A tyrosine on a helix of the target, an IrrE N-terminal-like domain-containing protein from Oscillospiraceae, offers its broad aromatic side chain to the CDR2 of a nanobody. The structures described here, and the verdict on whether each substitution strengthens, weakens or maintains binding, are computed rather than measured.

Target sequence: MDATSLLVELYCQAYADGISVFSRYPVGELGAATIEMNGRYAVFIDDEQFGTAADELCALAHECGHVHTGATHAVASPYDLIERHEYRADRWAIHQLLPPERLQKALGSGGECWQLAEELGLPQHFICKAIDLYRAEGRLQ

Starting nanobody: QVQLVESGGGLVQAGGSLRLSCAASGSTSGFLSMGWYRQAPGKQRELVAAIVGEGAIVYADSVKGRFTLSRDNAKNTVYLQMNSLKPEDTAVYYCNVVGDGEYWGQGTQVTVSS

A model of the two together, with the target as the first chain:
């Protein structure tokens, strides 16, 4: 499934999960942001800031990761806690978009992150993060 | 039960324009997404553009900037304005609507000559 189709599915999933998604919303340099409002979660995304569907997909998945993981552990902002929230959001996004089985299959064809990025239709930096994550977790052979 | 009526396909020169429309009618309470897919001979069906929920619009990278998707909520109709058409855009274009179920149009041929 290509990045464009995954993006539609993720928007649909967010809507079905009761997440308020505000597209074409200017959020400054961030391009995307997540906040809690009245016990519900809102995701703001300035889709015009992303050059490809793949970049937008990864941005949306990361923000949805904050909803899934970060809201249950909302804390005042020591730097160490912010880094842990970002790590958990990234981990959620990686599992959502690139299950370890899908990455393992692509690695069986061989190649470097840029070749896998072309094969999988995801940004190179996202592929590299996924490889590092799954190797640290012992989920790649 | 939802019925989809597609129109607007045809033959056009490269660089030209076409406007596709898809009107949804029937007894559904609302739509999660509405949009267009296309399939060229020997290729898999691919998403062209879709509107999701309250108005998030997704475009395939190959059409972004050239195609514009819009929706008339009063008529339950989605439009695809296709500008700067290329021979690579030649395909059968299918309307897709998702609500209580998933519905597909019969397809309309778009042919772009060089």
């Amino acid at each position: 499934m290509d990045a464009t189709s995954l993006l539609v599915e993720l928007y649909c999933q967010a809507y079905a999960d009761g997440i308020s998604v505000f597209s074409r919303y200017p959020v400054g340099e961030l391009g995307a942001a997540t906040i809690e409002m009245n016990g519900r979660y809102a995701v703001f995304i300035d889709d015009e800031q992303f050059g490809t569907a793949a970049d937008e997909l990864c941005a949306l998945a990361h923000e949805c990761g904050h909803v899934h993981t970060g809201a249950t552990h909302a804390v005042a902002s020591p730097y160490d806690l912010i880094e842990r929230h970002e790590y958990r959001a990234d981990r959620w996004a990686i599992h959502q978009l690139l299950p370890p089985e899908r990455l393992q299959k692509a690695l069986g064809s061989g190649g470097e992150c840029w070749q896998l990025a072309e094969e999988l239709g995801l940004p190179q930096h996202f592929i590299c993060k996924a490889i590092d994550l799954y190797r640290a977790e012992g989920r790649l052979q | 039960q939802v019925q989809l009526v597609e129109s607007g396909g045809g033959l056009v020169q490269a660089g030209g324009s076409l406007r596709l429309s898809c009107a949804a009618s029937g007894s559904t309470s609302g739509f999660l997404s509405m949009g267009w897919y296309r399939q060229a001979p020997g290729k898999q069906r691919e998403l062209v553009a879709a509107i999701v929920g309250e108005g998030a619009i997704v475009y395939a990278d190959s059409v972004k900037g050239r195609f514009t998707l819009s929706r008339d909520n009063a008529k339950n109709t989605v439009y695809l304005q296709m500008n700067s058409l290329k021979p690579e855009d030649t395909a059968v274009y299918y309307c897709n609507v998702v609500g209580d179920g998933e519905y597909w149009g019969q397809g309309t041929q778009v042919t772009v000559s060089s």

Numbering is sequential along each chain and follows no antibody scheme. The tyrosine is Tyr11, which shares a largely nonpolar helical surface with target Thr4, Leu7, Val8, Cys12 and Tyr15. Binder Val52, Ala56 and Val58 all begin in contact with it. Each round modifies the template, the best design so far.

## Round 1: L32K and E54Q

Together, L32K in CDR1 and E54Q in CDR2 are predicted to stabilize the complex. Leu32 lies against target Cys12 and Tyr15, whereas lysine only grazes Cys12. Meanwhile, Gln54 settles against Tyr15, which glutamate hardly reaches. A neutral amide may suit the ring better than a carboxylate, but neither substitution can be credited separately. Both enter the template.

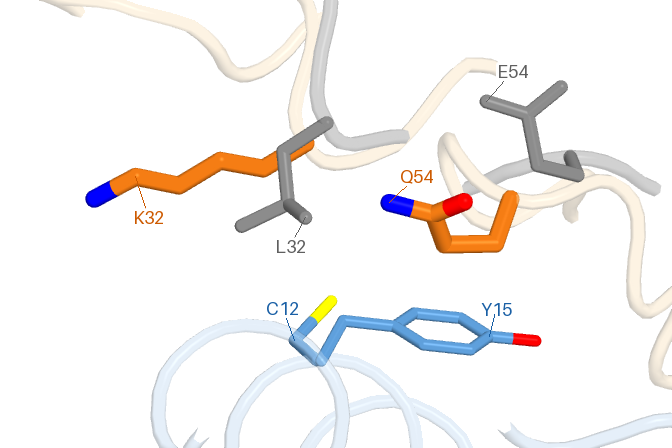
L32K and E54Q near target Cys12 and Tyr15, with old side chains gray, new ones orange and target residues blue. Throughout, dashed lines are the polar contacts of just the one model drawn; the text goes by what most predictions agree on, which may be fewer bonds.

## Round 2: G53P

G53P in CDR2 ranks higher and is kept. Glycine has no lasting contact with the target, but proline rests on Cys12 and Tyr15, and neighboring Gln54 gains contact with target Ser20. Proline adds nonpolar surface and restricts the backbone, either of which could help.

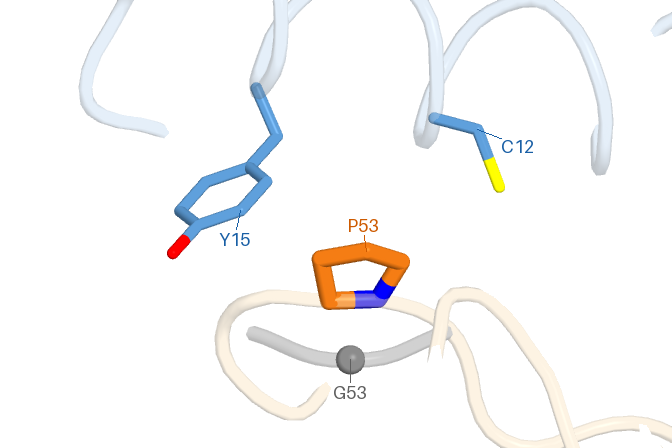
G53P beside target Cys12 and Tyr15.

## Round 3: Q54V

Q54V is far inferior by the score and is discarded. In the template, Gln54 contacts target Tyr15 and Ser20 and hydrogen-bonds to the backbone of Ile19 and Val21. Valine's short hydrocarbon side chain cannot form such bonds, a plausible cause, although the variant cannot be placed reliably on the target.

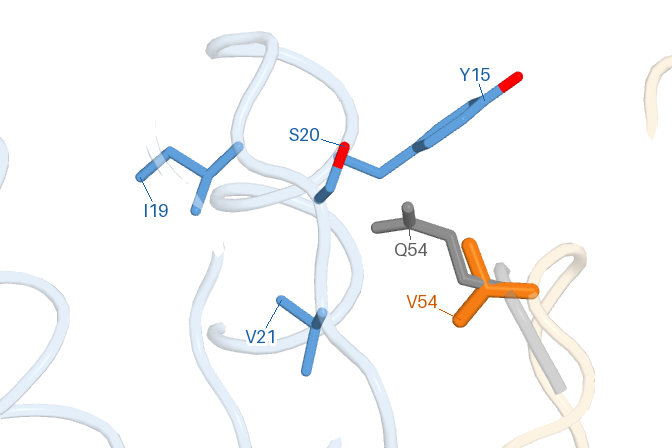
Q54V overlaid on the template's pose, with target Tyr15, Ile19, Ser20 and Val21.

## Round 4: P53N

P53N ranks far lower, so proline stays. Asparagine gives up the contacts with target Cys12 and Tyr15, and the binder shifts. Its Val52 leaves target Val8, while Gln54 loses target Ser20 and the bond to Ile19. A polar amide may be poorly suited to this nonpolar patch.

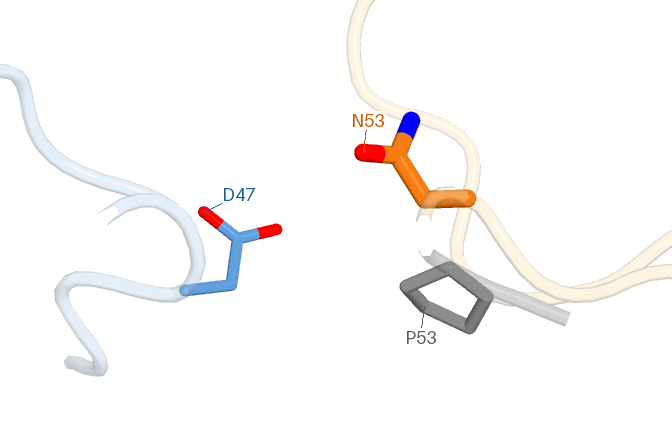
P53N with target Asp47, the template superimposed on the variant's pose.

## Round 5: V58A

V58A in CDR2 is predicted to destabilize the complex greatly and is rejected. Val58 nestles among target Leu7, Val8 and Tyr11. Alanine, two carbons smaller, probably leaves that space underfilled, though no dependable pose is available to show it.

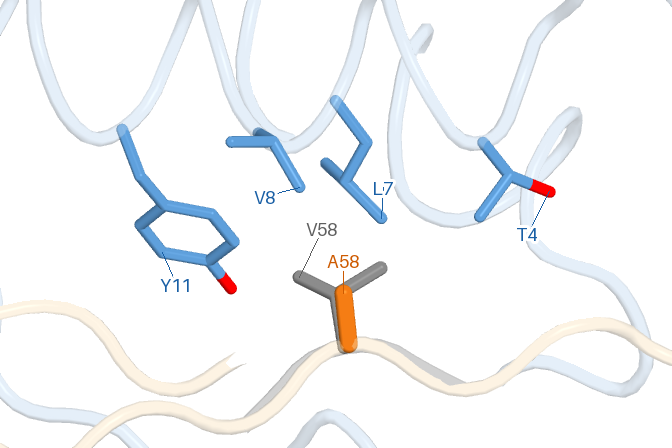
V58A overlaid on the template's pose, with target Thr4, Leu7, Val8 and Tyr11.

## Round 6: V58M

V58M ranks far below the template, which keeps valine. Methionine is nonpolar but longer and more flexible, and the variant's placement is uncertain. Hydrophobicity alone seems insufficient for the surface formed by target Leu7, Val8 and Tyr11.

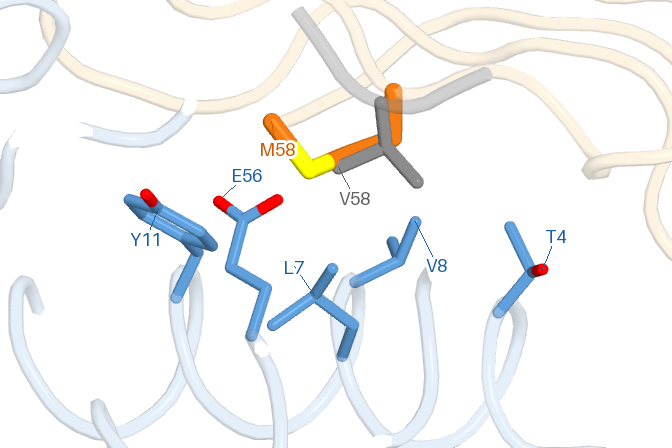
V58M among target Thr4, Leu7, Val8, Tyr11 and Glu56.

## Round 7: P53L

P53L ranks about level with the template and is not adopted. Leucine makes no persistent target contact, and the losses match those seen with asparagine. Here, however, binder Ala50 gains target Val8 and binder Val52 gains Tyr15. This repacking may provide compensation that the asparagine variant lacks.

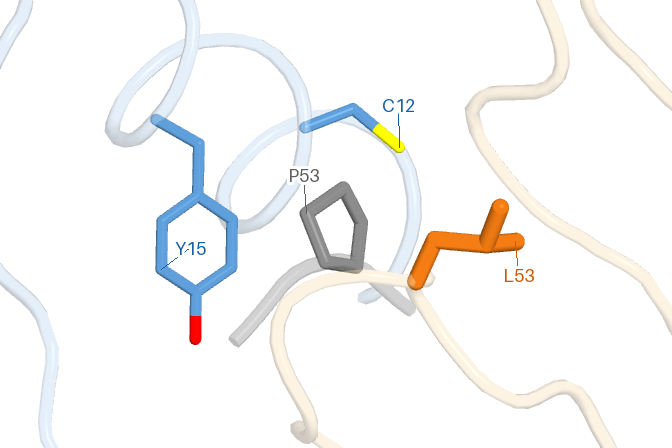
P53L near target Cys12 and Tyr15.

## Round 8: V58R

V58R is much inferior by the score and is dropped. No trustworthy pose emerges. Arginine would bring both bulk and charge to the place where valine meets target Leu7, Val8 and Tyr11, which is likely a poor match on both counts.

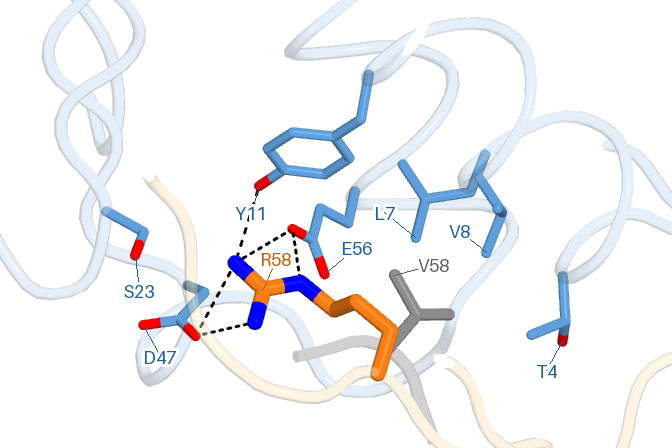
V58R with target Thr4, Leu7, Val8, Tyr11, Ser23, Asp47 and Glu56.

## Round 9: V52A

V52A in CDR2 is predicted to destabilize the complex, so valine remains. Val52 spans target Val8, Tyr11 and Cys12, while alanine reaches only Tyr11. Binder Gln54 also loses target Ser20, and framework Lys64 loses its hydrogen bond to the backbone of target Phe50. Valine's branches may help seat the wider interface.

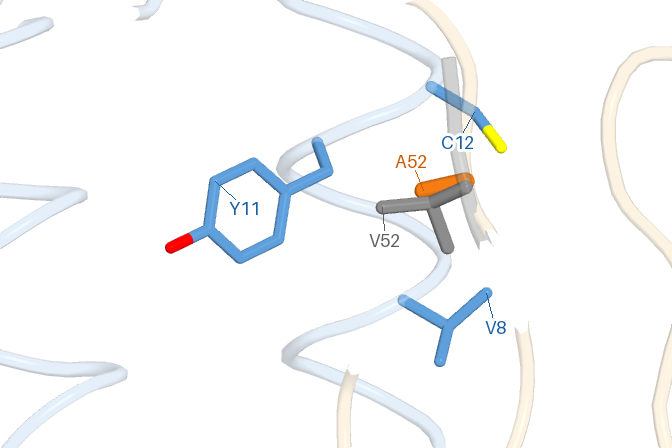
V52A facing target Val8, Tyr11 and Cys12.

## Round 10: K32P

K32P leaves the ranking essentially unchanged, and the template retains lysine. Lys32 only brushes target Cys12, and proline finds no regular partner. With so little contact to lose, this CDR1 position now appears peripheral.

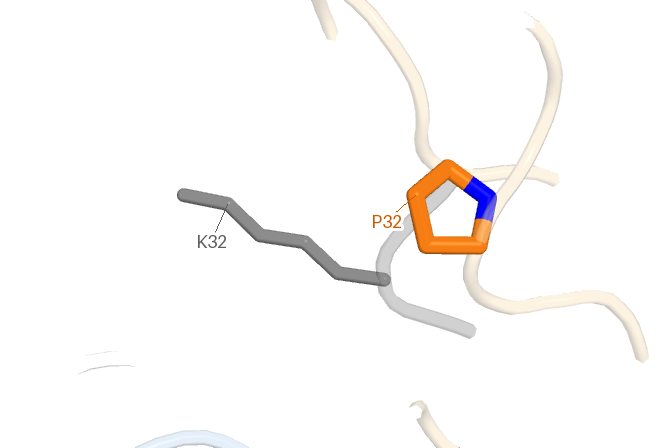
K32P, with the template superimposed on the variant's pose and no target residue near enough to draw.

## Round 11: Q54R

Q54R ranks far lower and is set aside. The variant has no reliable pose. Arginine can donate hydrogen bonds, but its length and charge may prevent it from meeting the backbone of target Ile19 and Val21 as glutamine does. Taken with valine, this suggests a need for both polarity and a particular reach.

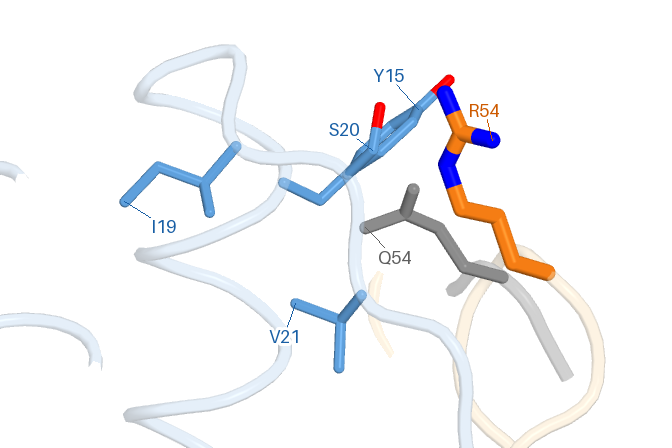
Q54R overlaid on the template's pose, with target Tyr15, Ile19, Ser20 and Val21.

## Round 12: V58L

V58L is predicted to destabilize the complex severely and is not kept. Leucine still touches target Leu7, Val8 and Tyr11, and only the bond from binder Lys64 to target Phe50 disappears. The contacts hardly explain so large a penalty. Since smaller, longer and charged replacements all fare badly, valine's compact, beta-branched shape probably matters.

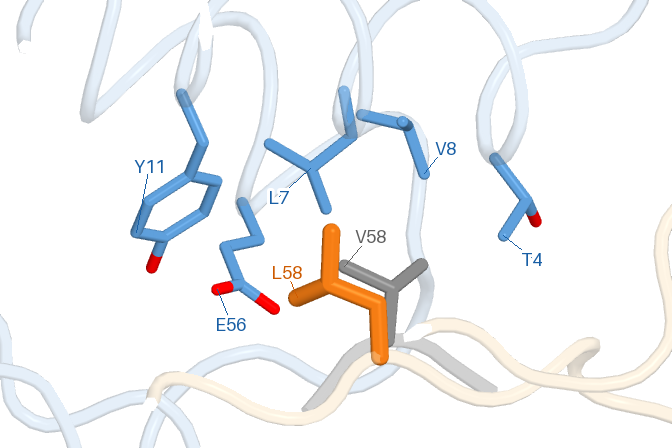
V58L among target Thr4, Leu7, Val8, Tyr11 and Glu56.

## Round 13: G55V

G55V in CDR2 is about equal by the score, so glycine stays. Gly55 scarcely meets target Ser23, whereas Val55 hydrogen-bonds to it through the binder backbone and lies against target Tyr11, Tyr15 and Val21. Binder Ala50 gains target Val8, and Gln54 bonds to Tyr15. However, binder Val52 loses Val8, and Pro53 loses Cys12 and Tyr15. The gains and losses appear to cancel.

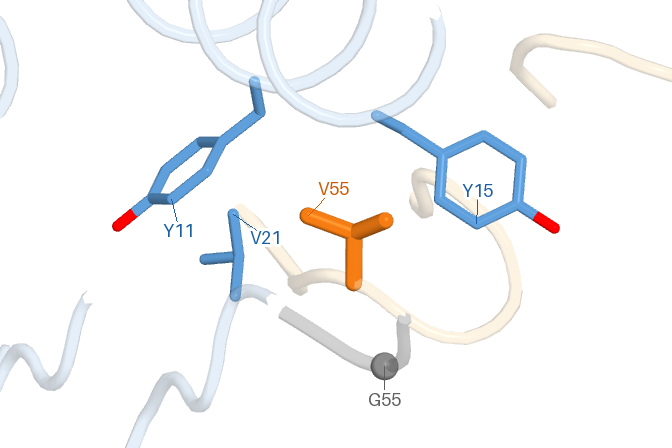
G55V beside target Tyr11, Tyr15 and Val21.

## Round 14: I57L

I57L in CDR2 is superior by the score and joins the template. Isoleucine only skims target Arg24 and Asp47, while leucine packs against Arg24. Moving the branch one carbon outward may improve the fit to the hydrocarbon portion of the arginine.

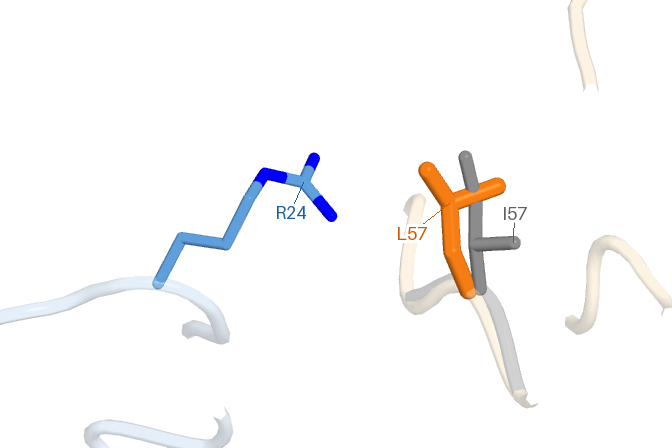
I57L next to target Arg24.

## Round 15: P53L and G55S

Combining P53L with G55S gives a design that ranks far lower, and neither is retained. Leu53 keeps target Tyr15 but loses Cys12. Ser55 hydrogen-bonds to Tyr15, replacing the backbone bond that Gly55 now makes to target Arg24. Binder Val52 gains Tyr15, but Gln54 loses that ring and its bonds to target Ile19 and Val21. Disengaging Gln54 may be the main cost, though neither substitution is tested alone on this template.

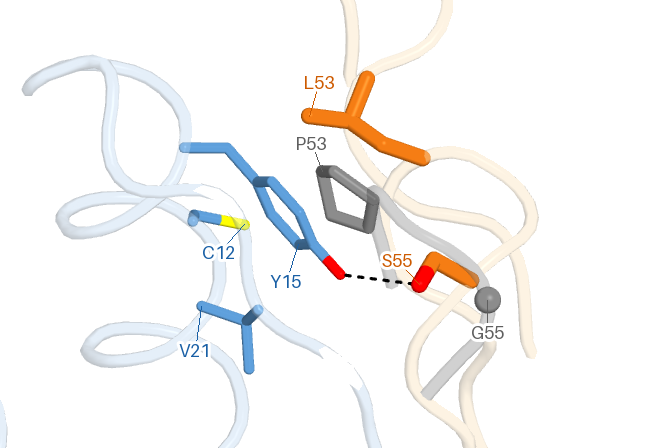
P53L and G55S with target Cys12, Tyr15 and Val21.

## Round 16: Y59H

Y59H in CDR2 is predicted to leave stability about the same and is not carried forward. Tyr59 lightly touches target Thr4 and Ala53, and histidine retains only the faint contact with Thr4. Neither ring seems to contribute much.

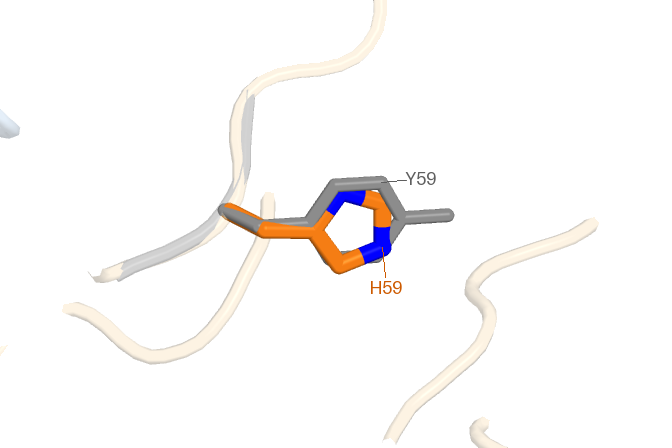
Y59H, with no target residue close enough to be shown.

## What the target favors

The best design carries L32K, G53P, E54Q and I57L. It ranks far higher than the starting nanobody, and its interface is predicted with moderate confidence.

Final sequence: QVQLVESGGGLVQAGGSLRLSCAASGSTSGFKSMGWYRQAPGKQRELVAAIVPQGALVYADSVKGRFTLSRDNAKNTVYLQMNSLKPEDTAVYYCNVVGDGEYWGQGTQVTVSS

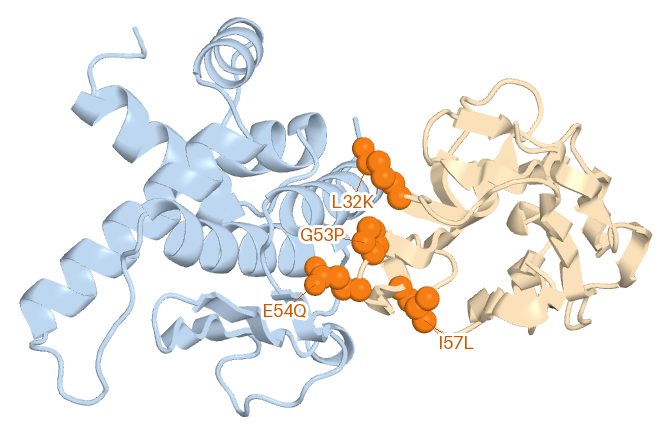
The final complex, with the target pale blue, the binder pale orange and side chains that differ from the start as orange spheres.

The predictions favor an interface carried mainly by CDR2, with compact nonpolar side chains along the target helix: Val58 against Leu7, Val8 and Tyr11, Val52 against Val8, Tyr11 and Cys12, Pro53 against Cys12 and Tyr15, and Ala56 against Tyr11. Beside the helix, they favor glutamine at binder position 54 for bonding to the backbone of target Ile19 and Val21, and leucine at 57 against target Arg24, which the Gly55 backbone also engages. The framework adds contacts from residues never varied here: Leu47 with target Thr4 and Val8, Asp61 with target Thr52 and Ala53, and Lys64 with target Phe50.

The same predictions argue against resizing or charging binder Val58, shrinking Val52, placing asparagine at 53, replacing Gln54 with valine or arginine, and pairing Leu53 with Ser55. Positions 32 and 59 appear more forgiving. Added contacts seem most useful when they leave the existing packing and hydrogen bonds of CDR2 in place.